Fitting a minibinder to a gamma-glutamylcyclotransferase AIG2-like domain

A surface that mixes oily and charged side chains asks two things of a binder: it must cover the nonpolar groups, and it must leave nearby charges either paired or in water. The site considered here, on a gamma-glutamylcyclotransferase AIG2-like domain-containing protein from Flavobacteriaceae, is such a surface, and much of it is built from loops. Nothing has been measured at the bench, and all structures and effects on binding are computed predictions.

The target sequence is: MKDTILLFTYGTLQELDIQLELFGRELSGEPDSLNGYRLSDKKIMGRYKVIHETGAPEDRLDGVCYTLTFQELLDTDTYEGEAYKRILVTLASGKKAWVYVENSI

The starting design, a 69-residue minibinder, is: SVTDAKFLRSNLARLRPKMTPEQRAEFARFLAARGVPFEDPTLADVASMSEADKQALVDLLEKHFGRLH

Here is the predicted structure of the unmutated complex.
Amino acid sequence: MKDTILLFTYGTLQELDIQLELFGRELSGEPDSLNGYRLSDKKIMGRYKVIHETGAPEDRLDGVCYTLTFQELLDTDTYEGEAYKRILVTLASGKKAWVYVENSI
Amino acid sequence: SVTDAKFLRSNLARLRPKMTPEQRAEFARFLAARGVPFEDPTLADVASMSEADKQALVDLLEKHFGRLH
Repeated sequence: MKDTILLFTYGTLQELDIQLELFGRELSGEPDSLNGYRLSDKKIMGRYKVIHETGAPEDRLDGVCYTLTFQELLDTDTYEGEAYKRILVTLASGKKAWVYVENSI
Repeated sequence: SVTDAKFLRSNLARLRPKMTPEQRAEFARFLAARGVPFEDPTLADVASMSEADKQALVDLLEKHFGRLH
């Protein structure tokens, strides 16, 4: 069983105050990228970032990849709420990580 | 949008137990004036709000709780 849980982030989860509130600690993260994705022009409430798959492998979304515990991943599910869902992706580094995308259905 | 309504409903549900009695009264009056129940509104209840009312609700949430998620 793979014990490492990676989360690729592009929004408010990178902010220290959010990490402290949600996890009670500052997360350790490394810069990374997700190919084939871009920040969408449309935002939730016009304010909160979403990403979309473009189908163009040269498109790149930069972000930060954090290591989480399983409980922290569950807490992040609650934080993101019903407007987001998580999918498993392979980052430009080759790491497999979770990323939250819009839950439009 | 459906995603906007989901965002508002999930943040209301998450933040409701953290509200002071004064905050609860404020949000209850805000929602009641717009035909939306404060306790456990359905997705349809929240989605029925005009765009302007949804923006006012997120403003009120951010005023009291800062950035949402």

In the starting model, helix 1 of the binder sets Phe7 against target Ile44, Met45, Tyr48 and Ala83, with binder Thr3, Asp4 and Leu8 packed alongside. Helix 4 presents Asp59 and Glu62 to target Arg47, and the binder's C-terminal loop reaches target Glu15, Tyr48 and Tyr79. Each mutant is made from the best design so far and compared with it.

In the presence of Phe7Glu, predicted binding to the target appears greatly diminished. The phenyl ring lies among largely nonpolar target side chains, and with glutamate in its place the binder cannot be positioned reliably. A carboxylate would probably have to shed water here without gaining a positive partner.

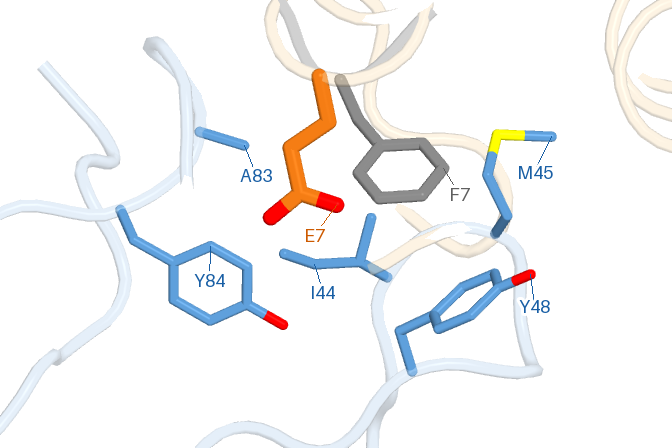
Phe7Glu is laid onto the earlier design's pose, with the old side chain in gray, the new one in orange, and target Ile44, Met45, Tyr48, Ala83 and Tyr84 in blue. Each close-up shows one of several predicted models, with close polar atoms joined by dashes; the description keeps to bonds found in a majority of the models.

For the Asp4Arg mutant, binding is expected to deteriorate sharply. Asp4, early in helix 1, rests against target Met45 and hydrogen bonds to its backbone, whereas the mutant has no convincing bound arrangement. A short hydrogen bond acceptor has become a long donor of opposite charge, which presumably cannot make the same close approach to the main chain.

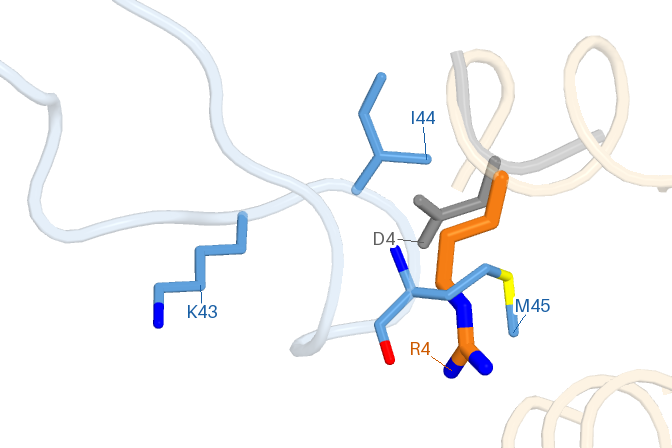
Asp4Arg is overlaid on the earlier pose beside target Lys43, Ile44 and Met45.

Checked in silico, Lys18Tyr looks like a downgrade. Lys18, far along helix 1, only grazes target Glu21, and the tyrosine finds no lasting contact. A weak attraction between opposite charges may be lost, but so marginal a contact does not really explain the result.

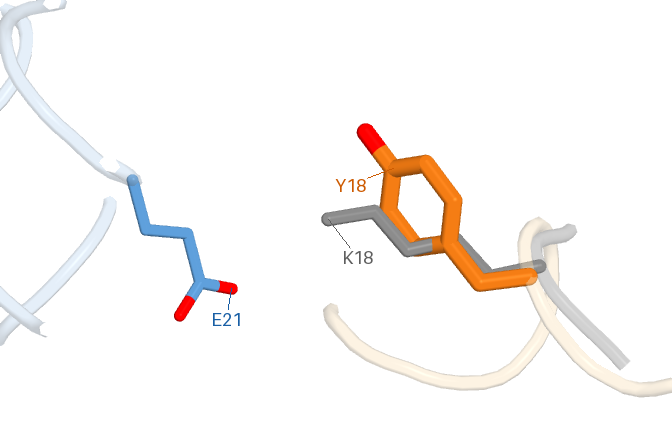
Lys18Tyr is shown with target Glu21.

When Phe7His is set against the best design so far, the predicted advantage lies heavily with the existing design. The packing around target Ile44, Met45, Tyr48 and Ala83 gives way to an uncertain placement of the binder. Histidine is aromatic, but it is smaller and more polar than phenylalanine, which suggests that a flat ring alone does not satisfy this patch.

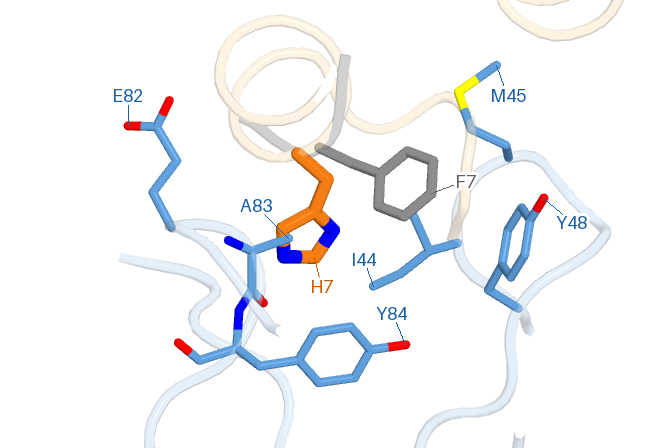
Phe7His is overlaid on the earlier pose among target Ile44, Met45, Tyr48, Glu82, Ala83 and Tyr84.

After Thr3Tyr, the binder is predicted to hold the target far more loosely. Thr3, at the start of helix 1, fits against target Ile44, Ala83 and Glu102 and hydrogen bonds to the glutamate. No dependable complex emerges for the mutant. Tyrosine also has a hydroxyl, but carries it on a ring that is probably too large for the space.

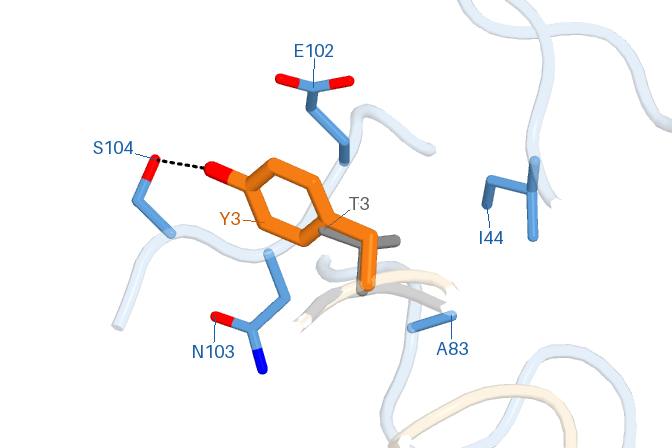
Thr3Tyr is shown with target Ile44, Ala83, Glu102, Asn103 and Ser104.

With Asp59Trp present, modelled binding appears diminished. Asp59 in helix 4 forms a salt bridge with target Arg47, which the tryptophan merely brushes. Binder Gln55 gains some packing on target Met45, but this apparently does not repay the loss of the charge pair.

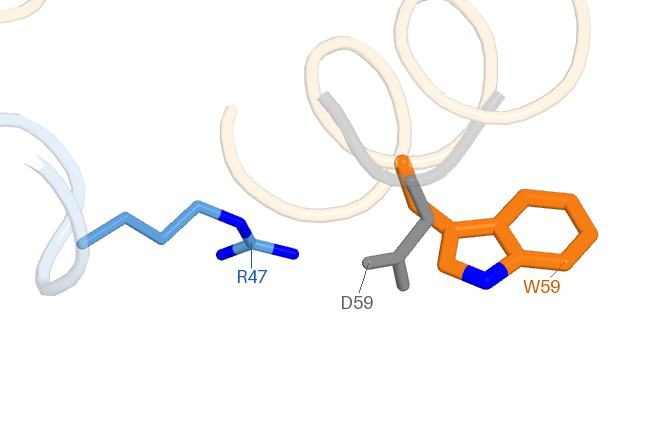
Asp59Trp is shown with target Arg47.

For the Lys6Arg mutant, computed binding deteriorates. Lys6 in helix 1 lies along target Glu82 and Ala83 and hydrogen bonds to the backbone of target Asn103 and Ile105. Arginine keeps those bonds but trades the packing on Ala83 for packing on Asn103. Elsewhere, binder Ser10 gains a hydrogen bond to the backbone of target Glu82, and binder Arg67 meets target Thr12. Leaving Ala83 may cost more than these additions return. The starting sequence remains the best design so far.

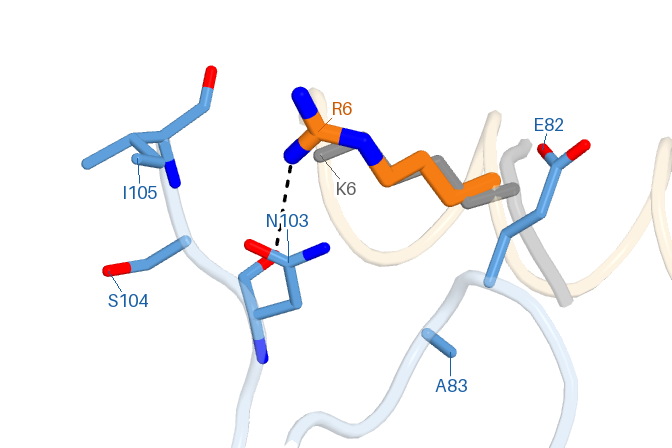
Lys6Arg is shown with target Glu82, Ala83, Asn103, Ser104 and Ile105.

Examined computationally, Val58Leu looks like an upgrade. Val58 in helix 4 sits against target Met45 and Arg47, and the longer leucine keeps these contacts while reaching target Tyr48. Binder Ser10 gains a hydrogen bond to the backbone of target Glu82, and binder Arg14 settles against target Thr78 and Tyr79, although binder His69 loses its bond to the backbone of Tyr79. Leucine may fill the space better, and it generally suits a helix better than valine does. This mutation is carried forward.

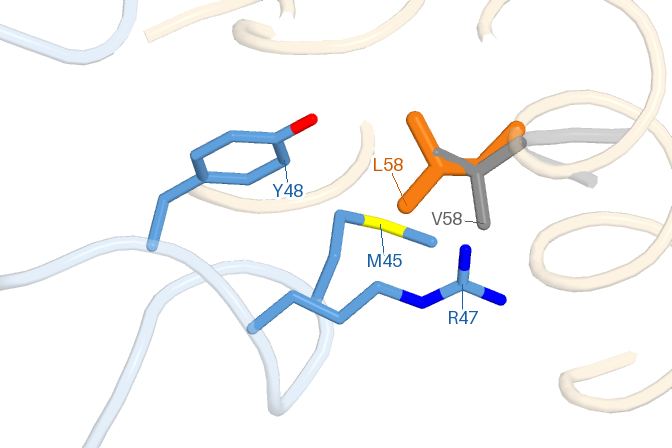
Val58Leu is shown with target Met45, Arg47 and Tyr48.

Between Lys6Met and the best design so far, which now contains Leu58, predicted binding is a tie. Methionine preserves the packing on target Glu82 and Ala83 but gives up the lysine's hydrogen bond to the backbone of target Ile105. Binder Arg67 also loses its salt bridge to target Glu15. Taken with Lys6Arg, this suggests that a slender chain lying across Ala83 matters more at position 6 than a positive tip. Lysine stays.

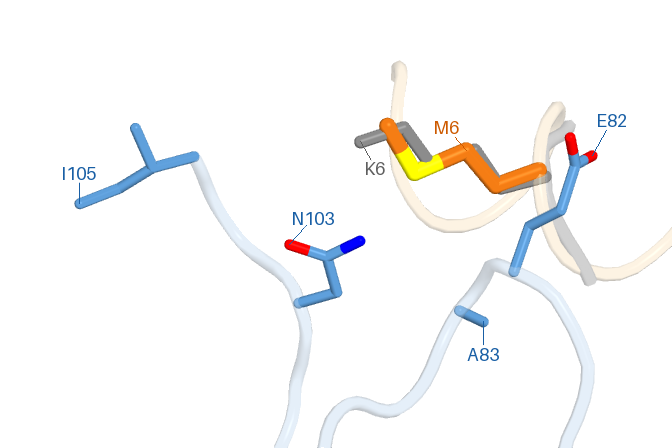
Lys6Met is shown with target Glu82, Ala83, Asn103 and Ile105.

After Arg9Lys, the binder is expected to hold on about as tightly as before. Either side chain reaches from helix 1 to form a salt bridge with target Glu82, so the shape of the positive group seems to matter little. Arginine is retained.

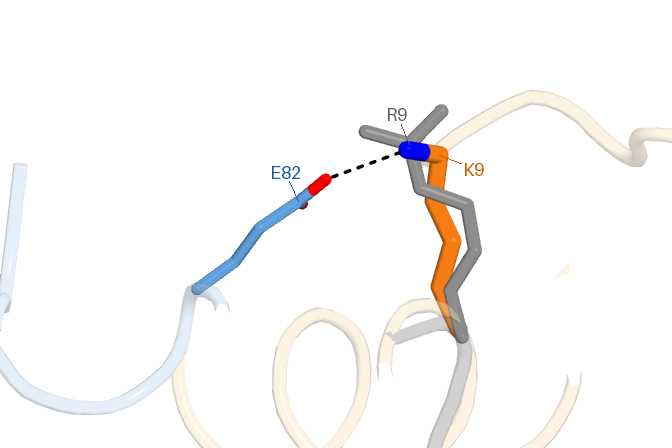
Arg9Lys is shown with target Glu82.

In the presence of Gln55Tyr, predicted binding appears essentially unaffected. Gln55 in helix 4 hydrogen bonds to target Arg47 and to the backbone of target Met45, whereas tyrosine simply leans against Met45. The nonpolar contact may roughly compensate for the polar ones it replaces. The mutation is not adopted.

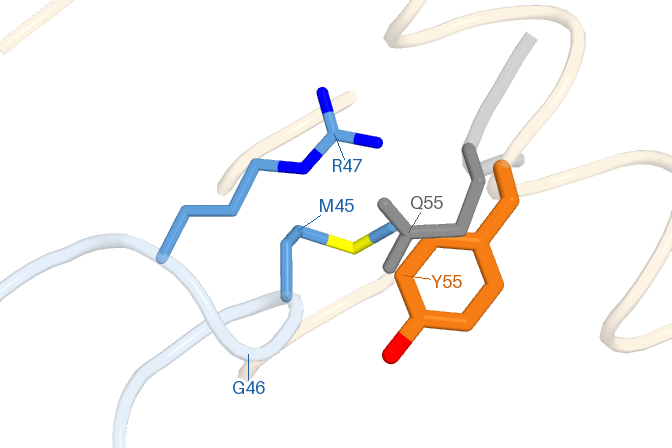
Gln55Tyr is shown with target Met45, Gly46 and Arg47.

For the Phe7Val mutant, binding is predicted to deteriorate severely. Valine still touches target Ile44, Met45, Tyr48 and Ala83, but misses target Tyr84, which phenylalanine reaches in the best design so far. Binder Thr3 also loses its packing on Ala83, and binder Ser10 its bond to the backbone of target Glu82. Nonpolar character alone seems insufficient, since a small side chain can touch a surface while covering little of it.

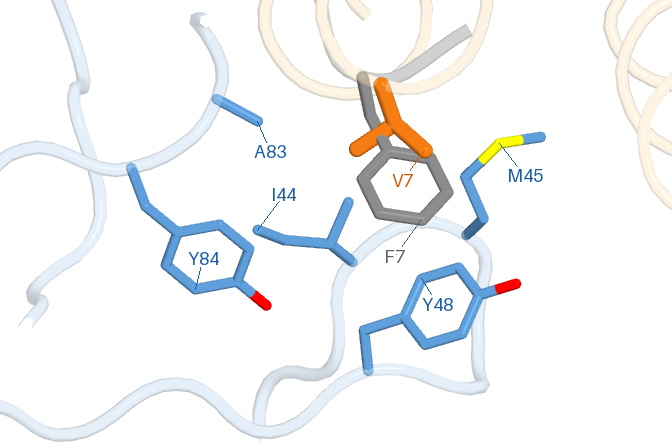
Phe7Val is shown with target Ile44, Met45, Tyr48, Ala83 and Tyr84.

Tested in silico, Phe7Asp looks like a major downgrade. In place of the ring's broad contact with the target's nonpolar patch, there is no well-defined binding mode. Aspartate is both small and charged, so it probably combines the shortcomings of valine and glutamate at this position.

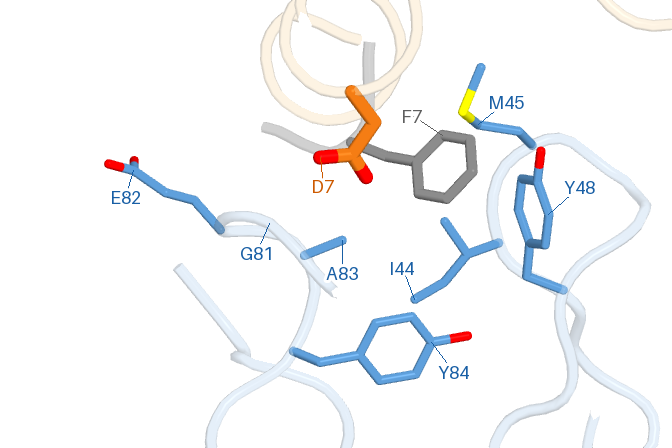
Phe7Asp is shown with target Ile44, Met45, Tyr48 and Gly81 through Tyr84.

Arg67Ala and the best design so far come out level in computed binding. Arg67, in the binder's C-terminal loop, rests on target Thr12 and forms salt bridges with target Glu15 and Asp17. Alanine gives these up and only skims target Tyr48. Salt bridges from a loop near a chain end may yield little net benefit, because forming them costs both hydration and mobility. Arginine remains in place.

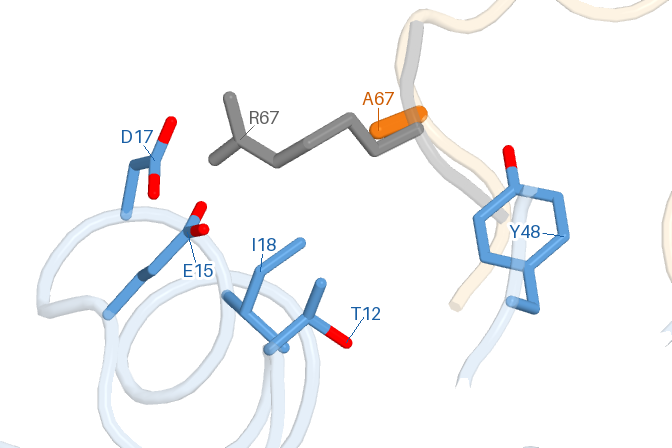
Arg67Ala is shown with target Thr12, Glu15, Asp17, Ile18 and Tyr48.

After Arg67Asn, the binder's modelled grip is about as tight as that of the best design so far. The neutral amide likewise forfeits the salt bridges to target Glu15 and Asp17 and makes only a glancing contact with target Tyr48. This agreement with alanine strengthens the inference that the charge is dispensable here. The design is left unchanged.

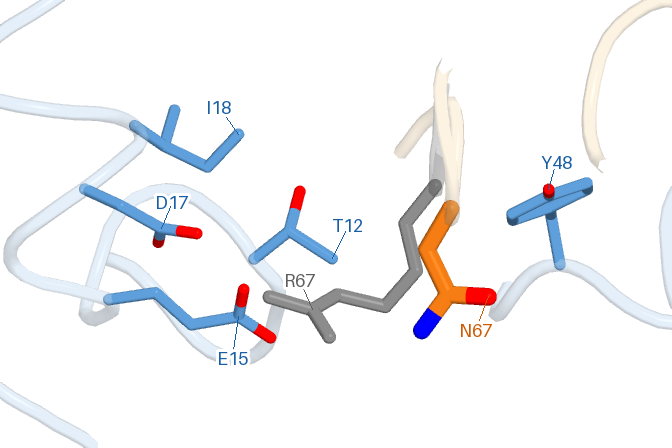
Arg67Asn is shown with target Thr12, Glu15, Asp17, Ile18 and Tyr48.

With Leu68Val present, predicted binding appears enhanced. Leu68, in the same loop, hydrogen bonds through its own backbone to target Tyr48, whereas valine only lightly touches target Tyr48 and Tyr79. Binder Arg67 gains packing on target Ile18, but binder Arg14 leaves Tyr79, and binder Leu58 and Glu62 lose, respectively, their packing and their hydrogen bond with Tyr48. The loop may settle more comfortably, but the contacts themselves do not account for the improvement. This mutation is carried forward with Val58Leu.

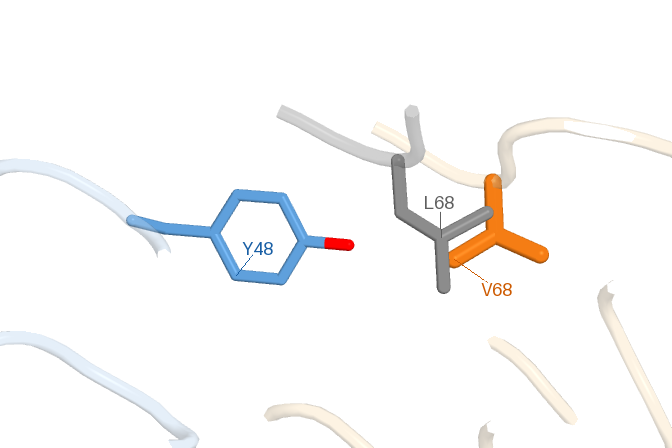
Leu68Val is shown with target Tyr48.

For the Lys54Met mutant, binding is expected to persist more or less unchanged. Lys54 in helix 4 scarcely reaches target Met45, and the same is true of the methionine. The position seems too peripheral for a more hydrophobic side chain to help, and lysine is kept.

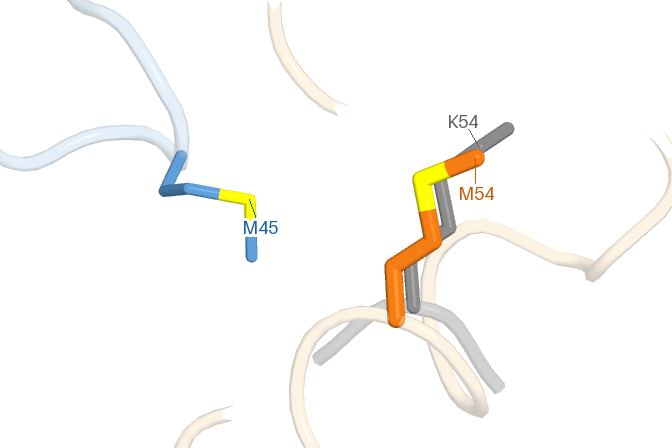
Lys54Met is shown with target Met45.

The best design overall combines Val58Leu and Leu68Val and is predicted to bind far better than the starting design. Its modelled interface is a confident one, in which binder His69 lies against target Tyr48, Tyr79 and Tyr84 and hydrogen bonds to target Glu80.

The final sequence is: SVTDAKFLRSNLARLRPKMTPEQRAEFARFLAARGVPFEDPTLADVASMSEADKQALLDLLEKHFGRVH

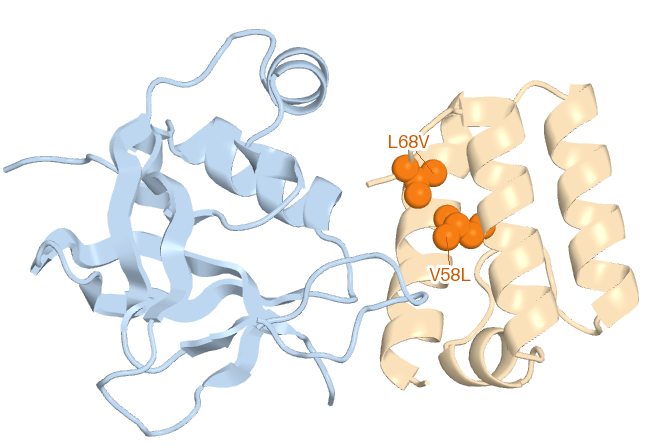
The whole final complex is shown with the target in pale blue, the binder in pale orange, and the side chains that differ from the start as orange spheres.

Against this target, the predictions favor a binder anchored by the beginning of helix 1. Binder position 7 calls for a large nonpolar side chain over target Ile44, Met45, Tyr48 and Ala83, and phenylalanine is far ahead of the smaller, polar or acidic replacements tried. Beside it, compact hydrogen-bonding residues are preferred, with Thr3 facing target Glu102 and Asp4 facing the backbone of target Met45. Position 6 accepts lysine or methionine across target Glu82 and Ala83, and position 9 accepts either arginine or lysine opposite Glu82.

On helix 4, the predictions favor leucine over valine at position 58, against target Met45 and Arg47, and an acidic residue at position 59 to pair with Arg47. In the binder's terminal loop they favor valine over leucine at position 68, for reasons that remain unclear, while positions 54, 55 and 67 tolerate the replacements tried. The changes to avoid in the binder are shrinking or charging position 7, adding bulk at position 3, placing arginine at position 4 or 6, and exchanging the charged Lys18 or Asp59 for a large aromatic ring.